A binder for this site on the Zinc finger CHC2-type domain-containing protein from Xanthomonas had to cover exposed aromatic and aliphatic side chains while accommodating the acidic and basic groups scattered among them on strands and loops. All structures and effects on binding described here were computed by a structure prediction model, and none was measured in a laboratory.

Target sequence: MGKKFSNEQLEILRSIPLTDALDQLGLYWKADRDYKPRGAKEGKRYFVSMDEKVFELQVTGMKWFDMQTKKGGGGAIDLVMYLYDVDFVAAVKKLLHLPKKGL

Starting binder sequence: QSKKEAAKKMLELLKEIMKKTKNKKGIKLLEKLLEEFIDFIEAKSSGKESKEETRRAFKRVETQLEYALDKGIISEKDFKKLIKLLGKI

Predicted complex (target, then binder):
Amino acid sequence: MGKKFSNEQLEILRSIPLTDALDQLGLYWKADRDYKPRGAKEGKRYFVSMDEKVFELQVTGMKWFDMQTKKGGGGAIDLVMYLYDVDFVAAVKKLLHLPKKGL
Amino acid sequence: QSKKEAAKKMLELLKEIMKKTKNKKGIKLLEKLLEEFIDFIEAKSSGKESKEETRRAFKRVETQLEYALDKGIISEKDFKKLIKLLGKI
């Protein structure tokens, strides 16, 4: 199977807002409206349901951080890799909606 | 309404829903939801968790109830009962 993705495709995927990526993946999510940040008052928090798990994410622009595991990353591809515990190629395929095998 | 009575009613309703659920994925989600709910109750009653940790535990239970409704695992009627009970705890 081909292993290459065009730079244009990757650039598009890296620019997807994180909540749009969650919607495209069909994941249930909601904002934590009761979160009251201290200090700079940047970023928002989200709860994301995936099967039986709930992730608690701090999001500032394209950067995300899991409040439970203390792991973080940047952009939608990294987020998919983290949420699904898959490698880069698999994450890109999920975001492109190329064959949904392996679910 | 006592907080303990609301917790008992919610626990009983979750177990009842789980017994009626035939979808294997739905059962697994409800089992985990029940575990999260028990953890929340224990955190609330023990007083050992911070207020923020307890609030987040509440939110995880609430989020999974909403997800269960979204996936059709629980009915809107059951969701409304569960959410009301959760809010009384």

The 89-residue helical minibinder initially met the target mainly through helix 3. Each variant was compared with the parent sequence, meaning the best design at that point.

L29I, in binder helix 2, was predicted to stabilize the complex. The leucine had only grazed target D51, whereas the isoleucine rested against it. Binder K25 also reached D51, and binder K32 gained contact with target K53 and V54, suggesting that the β-branched side chain seated helix 2 more closely. The mutation was carried forward.

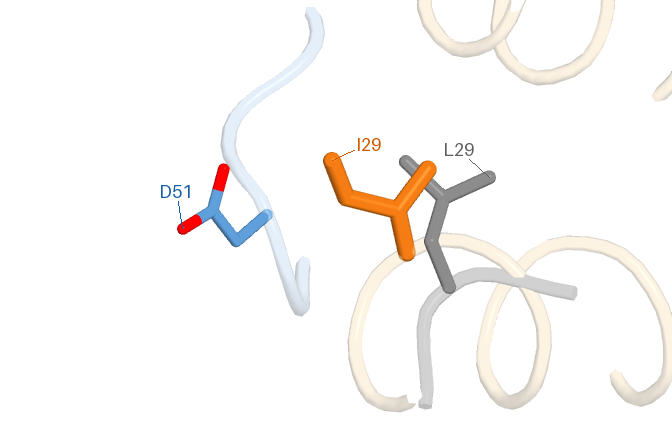
Binder mutation L29I beside target D51, with the old side chain in gray, the new one in orange and the target in blue. Throughout, dashed lines are the polar contacts of just the one model drawn; the text follows the consensus of the predictions, so the two can differ.

E52D+K59M, in helix 3, was also predicted to stabilize the complex. The shorter acid at binder position 52 kept the salt bridge to target R45. Methionine gave up the lysine's bridge to target D34 but lay against target D32 and F47, while binder R55 took over the pairing with D34. A flexible nonpolar chain plausibly suited the F47 ring, although neither mutation was tested alone. Both entered the parent sequence.

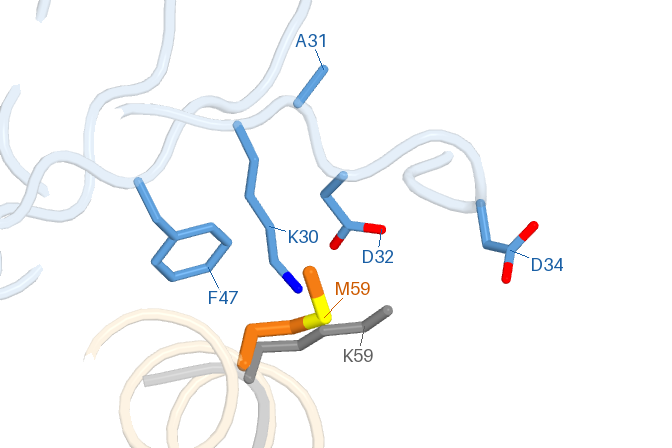
K59M with target K30, A31, D32, D34 and F47.

E16K left predicted stability essentially unchanged and was not kept. Neither side chain at this helix 1 position made lasting contact with the target, which probably explained the tolerance of a charge reversal.

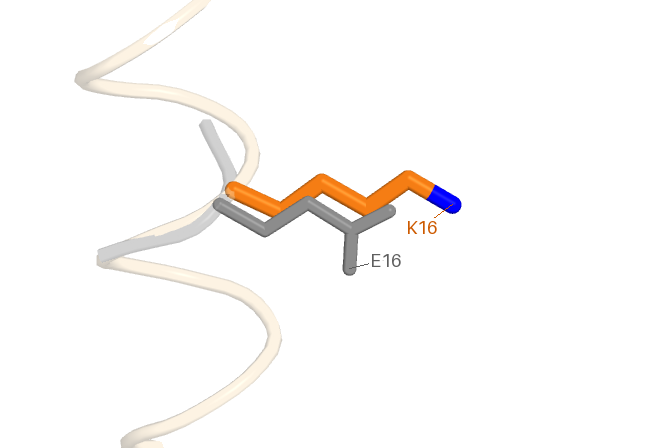
E16K, with no target residue near enough to be drawn.

For E62V+Y67F, in helix 3, the prediction was neutral, and the parent sequence stood. Valine replaced a salt bridge to target K30 with nonpolar contact. Phenylalanine lost the hydrogen bond to target D51 but still lay against target Y28, S49 and D51, so the ring appeared to matter more than its hydroxyl.

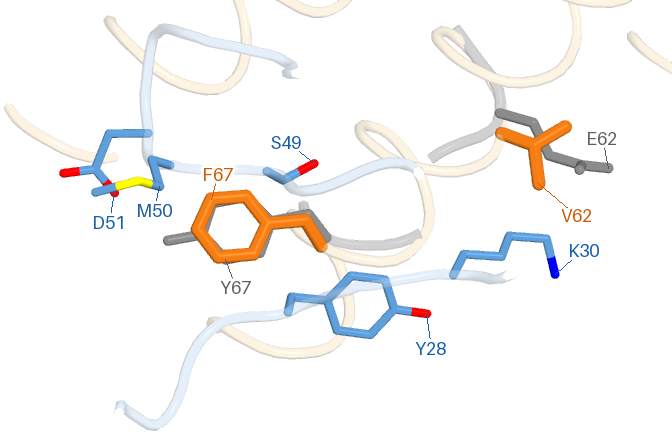
Y67F and E62V with target Y28, K30, S49, M50 and D51.

K28D+R56M was predicted to destabilize the complex severely. On helix 2, the lysine's salt bridge to target E52 gave way to an acid facing an acid. On helix 3, methionine touched target R45, F47 and E56 but could not reproduce the arginine's bridge to E56. Either lost charge pair could have been responsible, and removing the arginine's positive charge from beside R45 evidently did not compensate.

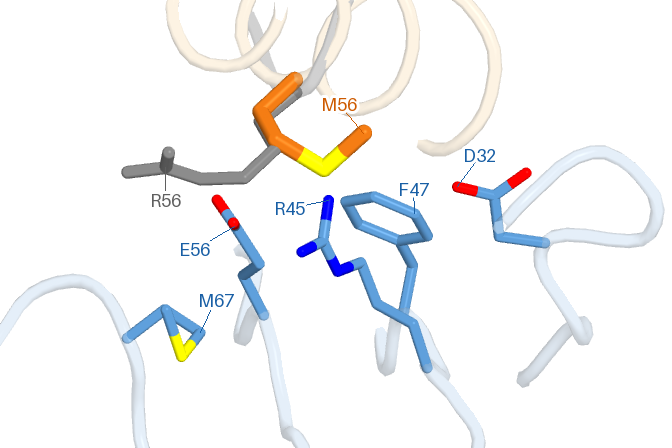
R56M with target D32, R45, F47, E56 and M67.

D52R destabilized the predicted complex. The binder aspartate had paired with target R45, whereas arginine lost that bridge and approached target R38. This basic patch therefore seemed to prefer an acidic partner.

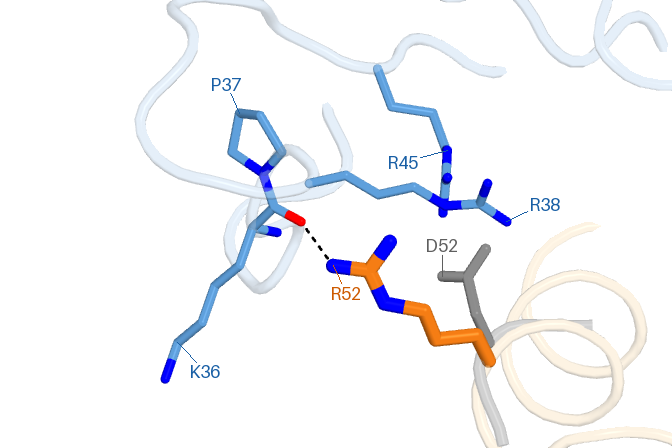
D52R with target K36, P37, R38 and R45.

I29D+R56E+E66M was predicted to destabilize the complex greatly. The variant could not be placed reliably on the target, so its contacts were unknown. In the parent geometry, the new acids would have faced target D51 and E56, and methionine would have removed binder E66's polar bonds to target Y28 and K30. Repulsion was thus a plausible but unproven cause.

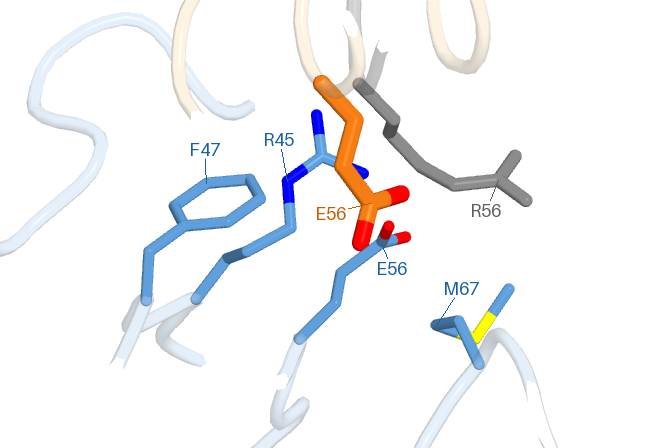
R56E laid onto the earlier design's pose, with target R45, F47, E56 and M67.

R56L+T63I+Y67F, all in helix 3, strongly destabilized the modelled complex. Leucine still touched target R45 and E56 but formed no salt bridge, and binder R55 lost its bridge to target D34. Isoleucine added contact with target W29 and K30, while phenylalanine again lacked the hydrogen bond to target D51. Because Y67F had been tolerated earlier, the lost arginine or the bulkier residue at binder position 63 seemed the likelier cause.

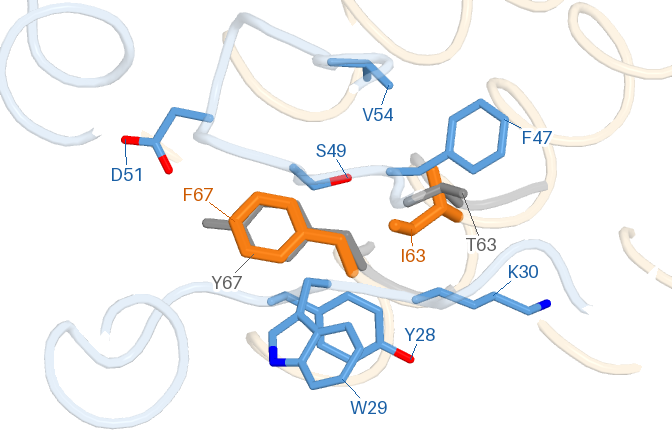
T63I and Y67F with target Y28, W29, K30, F47, S49, D51 and V54.

S45A+K71Q+L85N was predicted to stabilize the complex and became the parent sequence. These positions, in binder helices 2, 3 and 4 respectively, had no persistent contact with the target before or after mutation. The contacts did not explain the gain, and no single mutation could be credited.

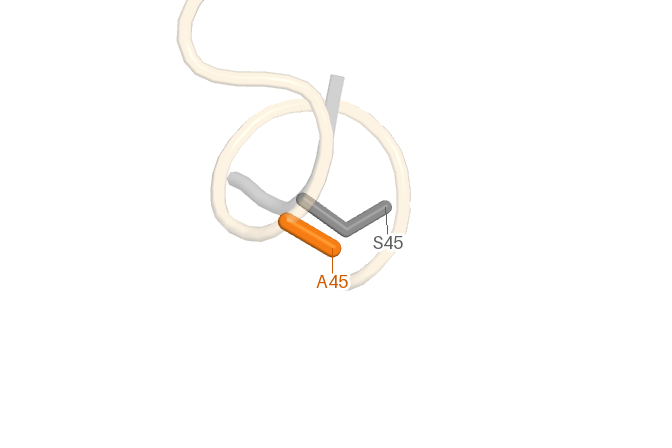
S45A, with no target residue within drawing range.

With R60F, in helix 3, the model predicted a destabilized complex. Phenylalanine preserved contact with target F47, V54 and Q68 but forfeited the salt bridge to target E56 and the hydrogen bond to Q68. Binder K32 also withdrew from target K53 and V54. Nonpolar coverage apparently could not replace arginine's combination of an aliphatic stem and a charged tip.

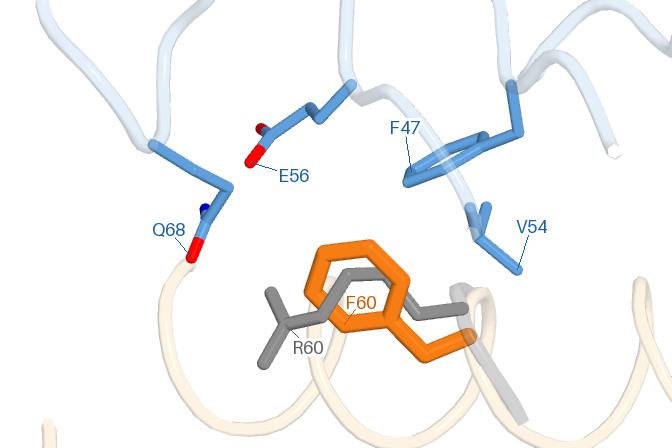
R60F with target F47, V54, E56 and Q68.

E36M+T54V made no appreciable difference to predicted stability and was set aside. On helix 2, methionine settled against target V54, which the glutamate had only skimmed, while binder position 54 in helix 3 stayed out of the interface. Binder K25 gained a salt bridge to target D51, but binder K32 lost target K53 and V54, so the changes may have cancelled.

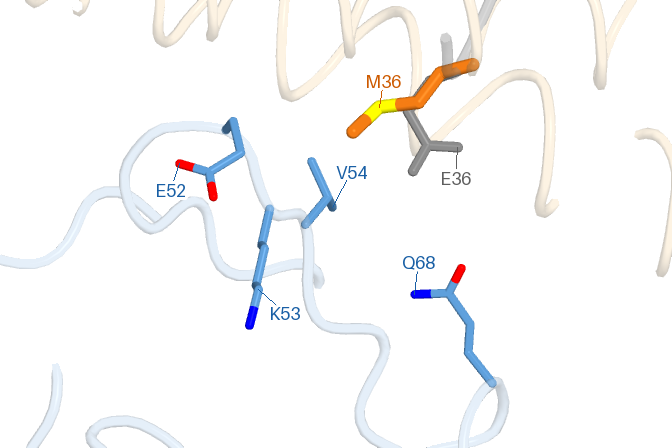
E36M with target E52, K53, V54 and Q68.

K32I, in helix 2, was predicted to destabilize the complex. The long lysine had stretched across target E52, K53 and V54, whereas isoleucine reached only E52. Binder Q64 also lost its hydrogen bond to the backbone of target D51, and binder Y67 no longer leaned on that residue. The lysine's reach may have helped hold the binder against this loop and the adjoining strand.

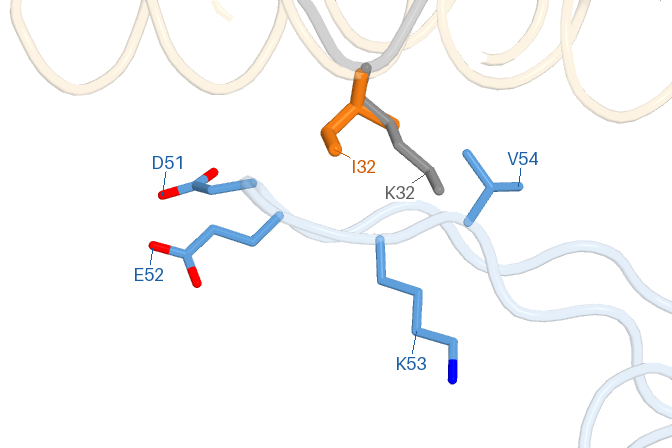
K32I with target D51, E52, K53 and V54.

The combination F58K+E66D+I83M destabilized the modelled complex. Aspartate at binder position 66 kept the salt bridge to target K30 but lost the hydrogen bond to target Y28, and binder E62 lost its own bridge to K30. Binder positions 58 and 83, in helices 3 and 4, lay outside the interface, but replacing their hydrophobic side chains could have disturbed the fold, so the shorter acid was only one candidate cause.

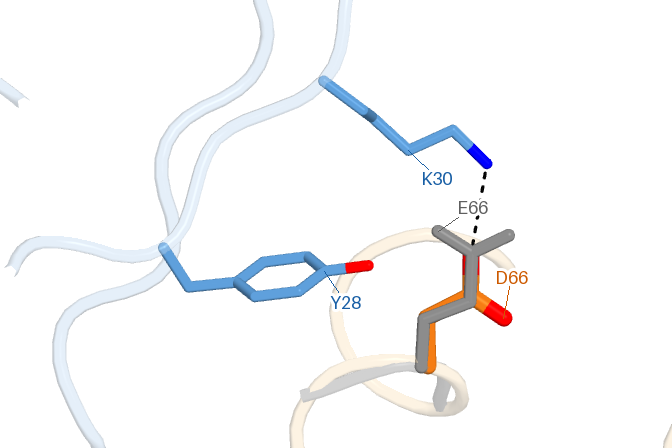
E66D with target Y28 and K30.

K9Q was predicted neither to stabilize nor to destabilize the complex, and was not retained. This helix 1 position did not steadily engage the target as either lysine or glutamine.

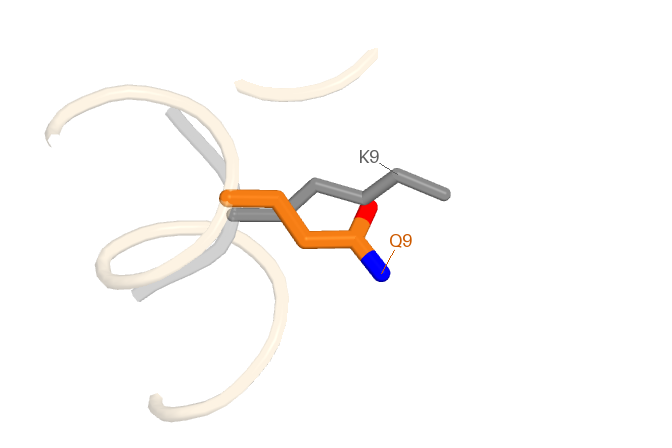
K9Q, with no target residue close enough to appear.

E36M alone left the predicted complex about as stable as before, and the parent sequence was retained. Methionine again met target V54, and binder K25 again bridged to target D51. In exchange, binder K32 released target K53 and V54, and binder Y67 lost its hydrogen bond to D51, consistent with contacts being redistributed without net benefit.

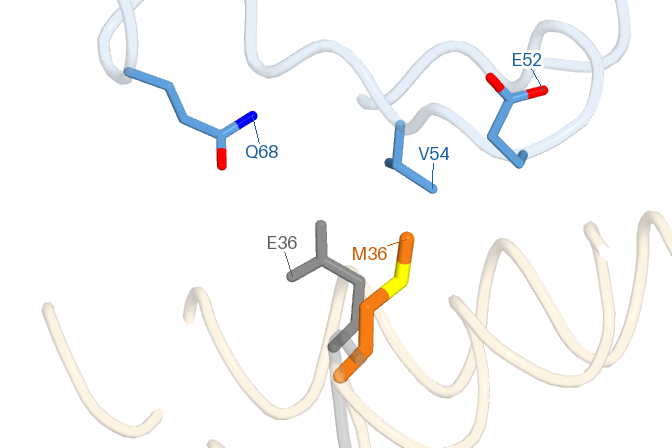
E36M with target E52, V54 and Q68.

R55Q+E62I, in helix 3, had little predicted effect and was not adopted. Glutamine lost the arginine's salt bridges to target D32 and D34 and only brushed that loop, while isoleucine touched target K30 without pairing with its charge. These bridges appeared dispensable, perhaps because water competes effectively for exposed ion pairs.

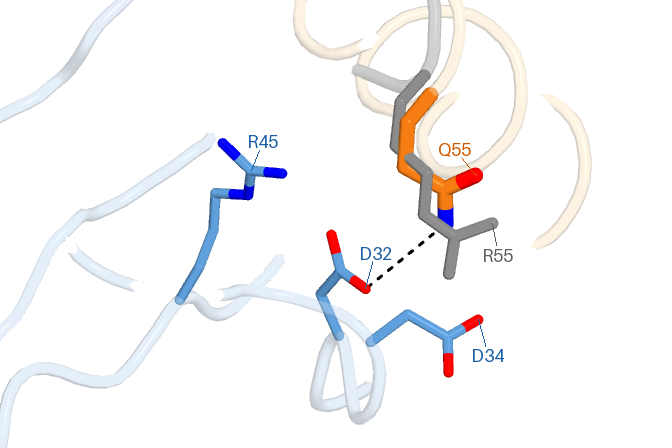
R55Q with target D32, D34 and R45.

For R56Q+E62D+T63M, a large destabilization was predicted. Glutamine reduced the salt bridge with target E56 to a hydrogen bond, while aspartate kept the bridge to target K30. Binder T63 had sat against target Y28 and F47, and methionine spread further onto target W29, K30, V48 and S49. The wider contact may have reflected crowding, but its effect could not be separated from the loss of binder R56.

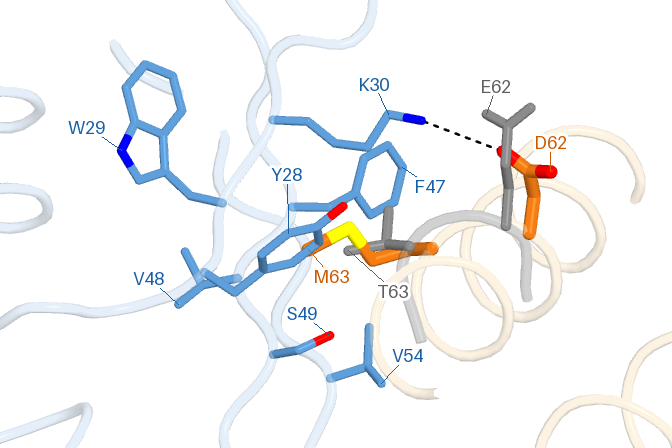
T63M and E62D with target Y28, W29, K30, F47, V48, S49 and V54.

R60K+E66N was predicted to destabilize the complex. Lysine reproduced the arginine's contacts, including the salt bridge to target E56. Asparagine lost both the hydrogen bond to target Y28 and the bridge to target K30, and binder E62 also ceased to pair with K30. The contacts thus pointed toward E66N, although it was not tested alone.

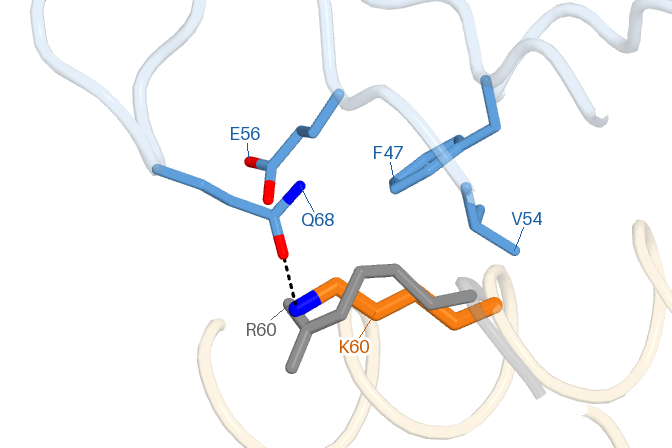
R60K with target F47, V54, E56 and Q68.

E62I by itself left predicted stability about the same and was not kept. Isoleucine lost the salt bridge but stayed against target K30, which binder M59 now also touched. Nonpolar contact with the lysine's stem appeared to be an adequate substitute.

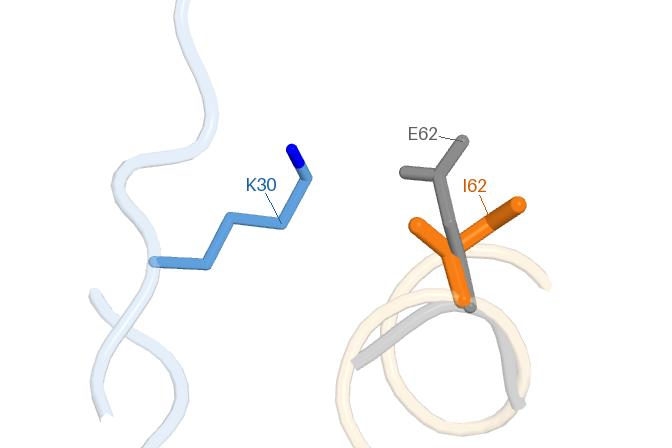
E62I with target K30.

The best design overall carried L29I+S45A+E52D+K59M+K71Q+L85N. It was predicted to form a far more stable complex than the starting binder, and its interface was modelled with confidence.

Final binder sequence: QSKKEAAKKMLELLKEIMKKTKNKKGIKILEKLLEEFIDFIEAKASGKESKDETRRAFMRVETQLEYALDQGIISEKDFKKLIKNLGKI

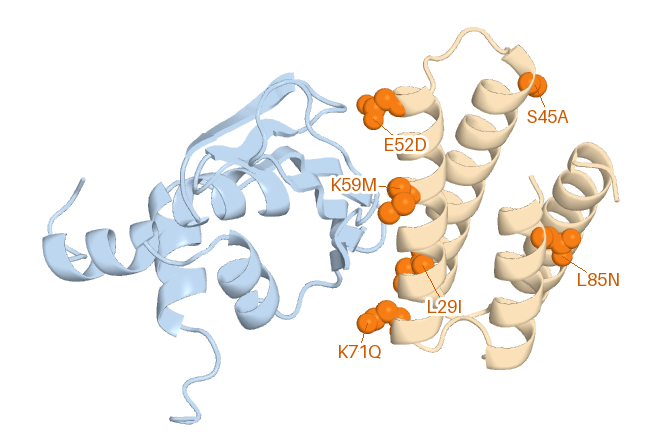
The whole final complex, with the target in pale blue, the binder in pale orange and the side chains that differ from the start as orange spheres.

The predictions favored an interface carried by binder helix 3, with arginines at positions 56 and 60 paired with target E56, an acid at 52 facing target R45, and a glutamate at 66 long enough to bond with both target Y28 and K30. Every variant lacking binder R56 fared far worse, although each carried other mutations. Among these charges, binder M59, T63 and an aromatic ring at 67 covered target F47 and Y28, and binder Q64 hydrogen-bonded to target S49 and the D51 backbone. On helix 2, the predictions favored isoleucine at 29, a long lysine at 32 and probably lysine at 28, all set against the target stretch from D51 to V54. Binder positions 36, 55 and 62 tolerated uncharged replacements. The results argued against placing like charges opposite the target's acidic or basic patches, trading binder R60 or K32 for nonpolar side chains and, less certainly, shortening binder E66 or enlarging binder T63.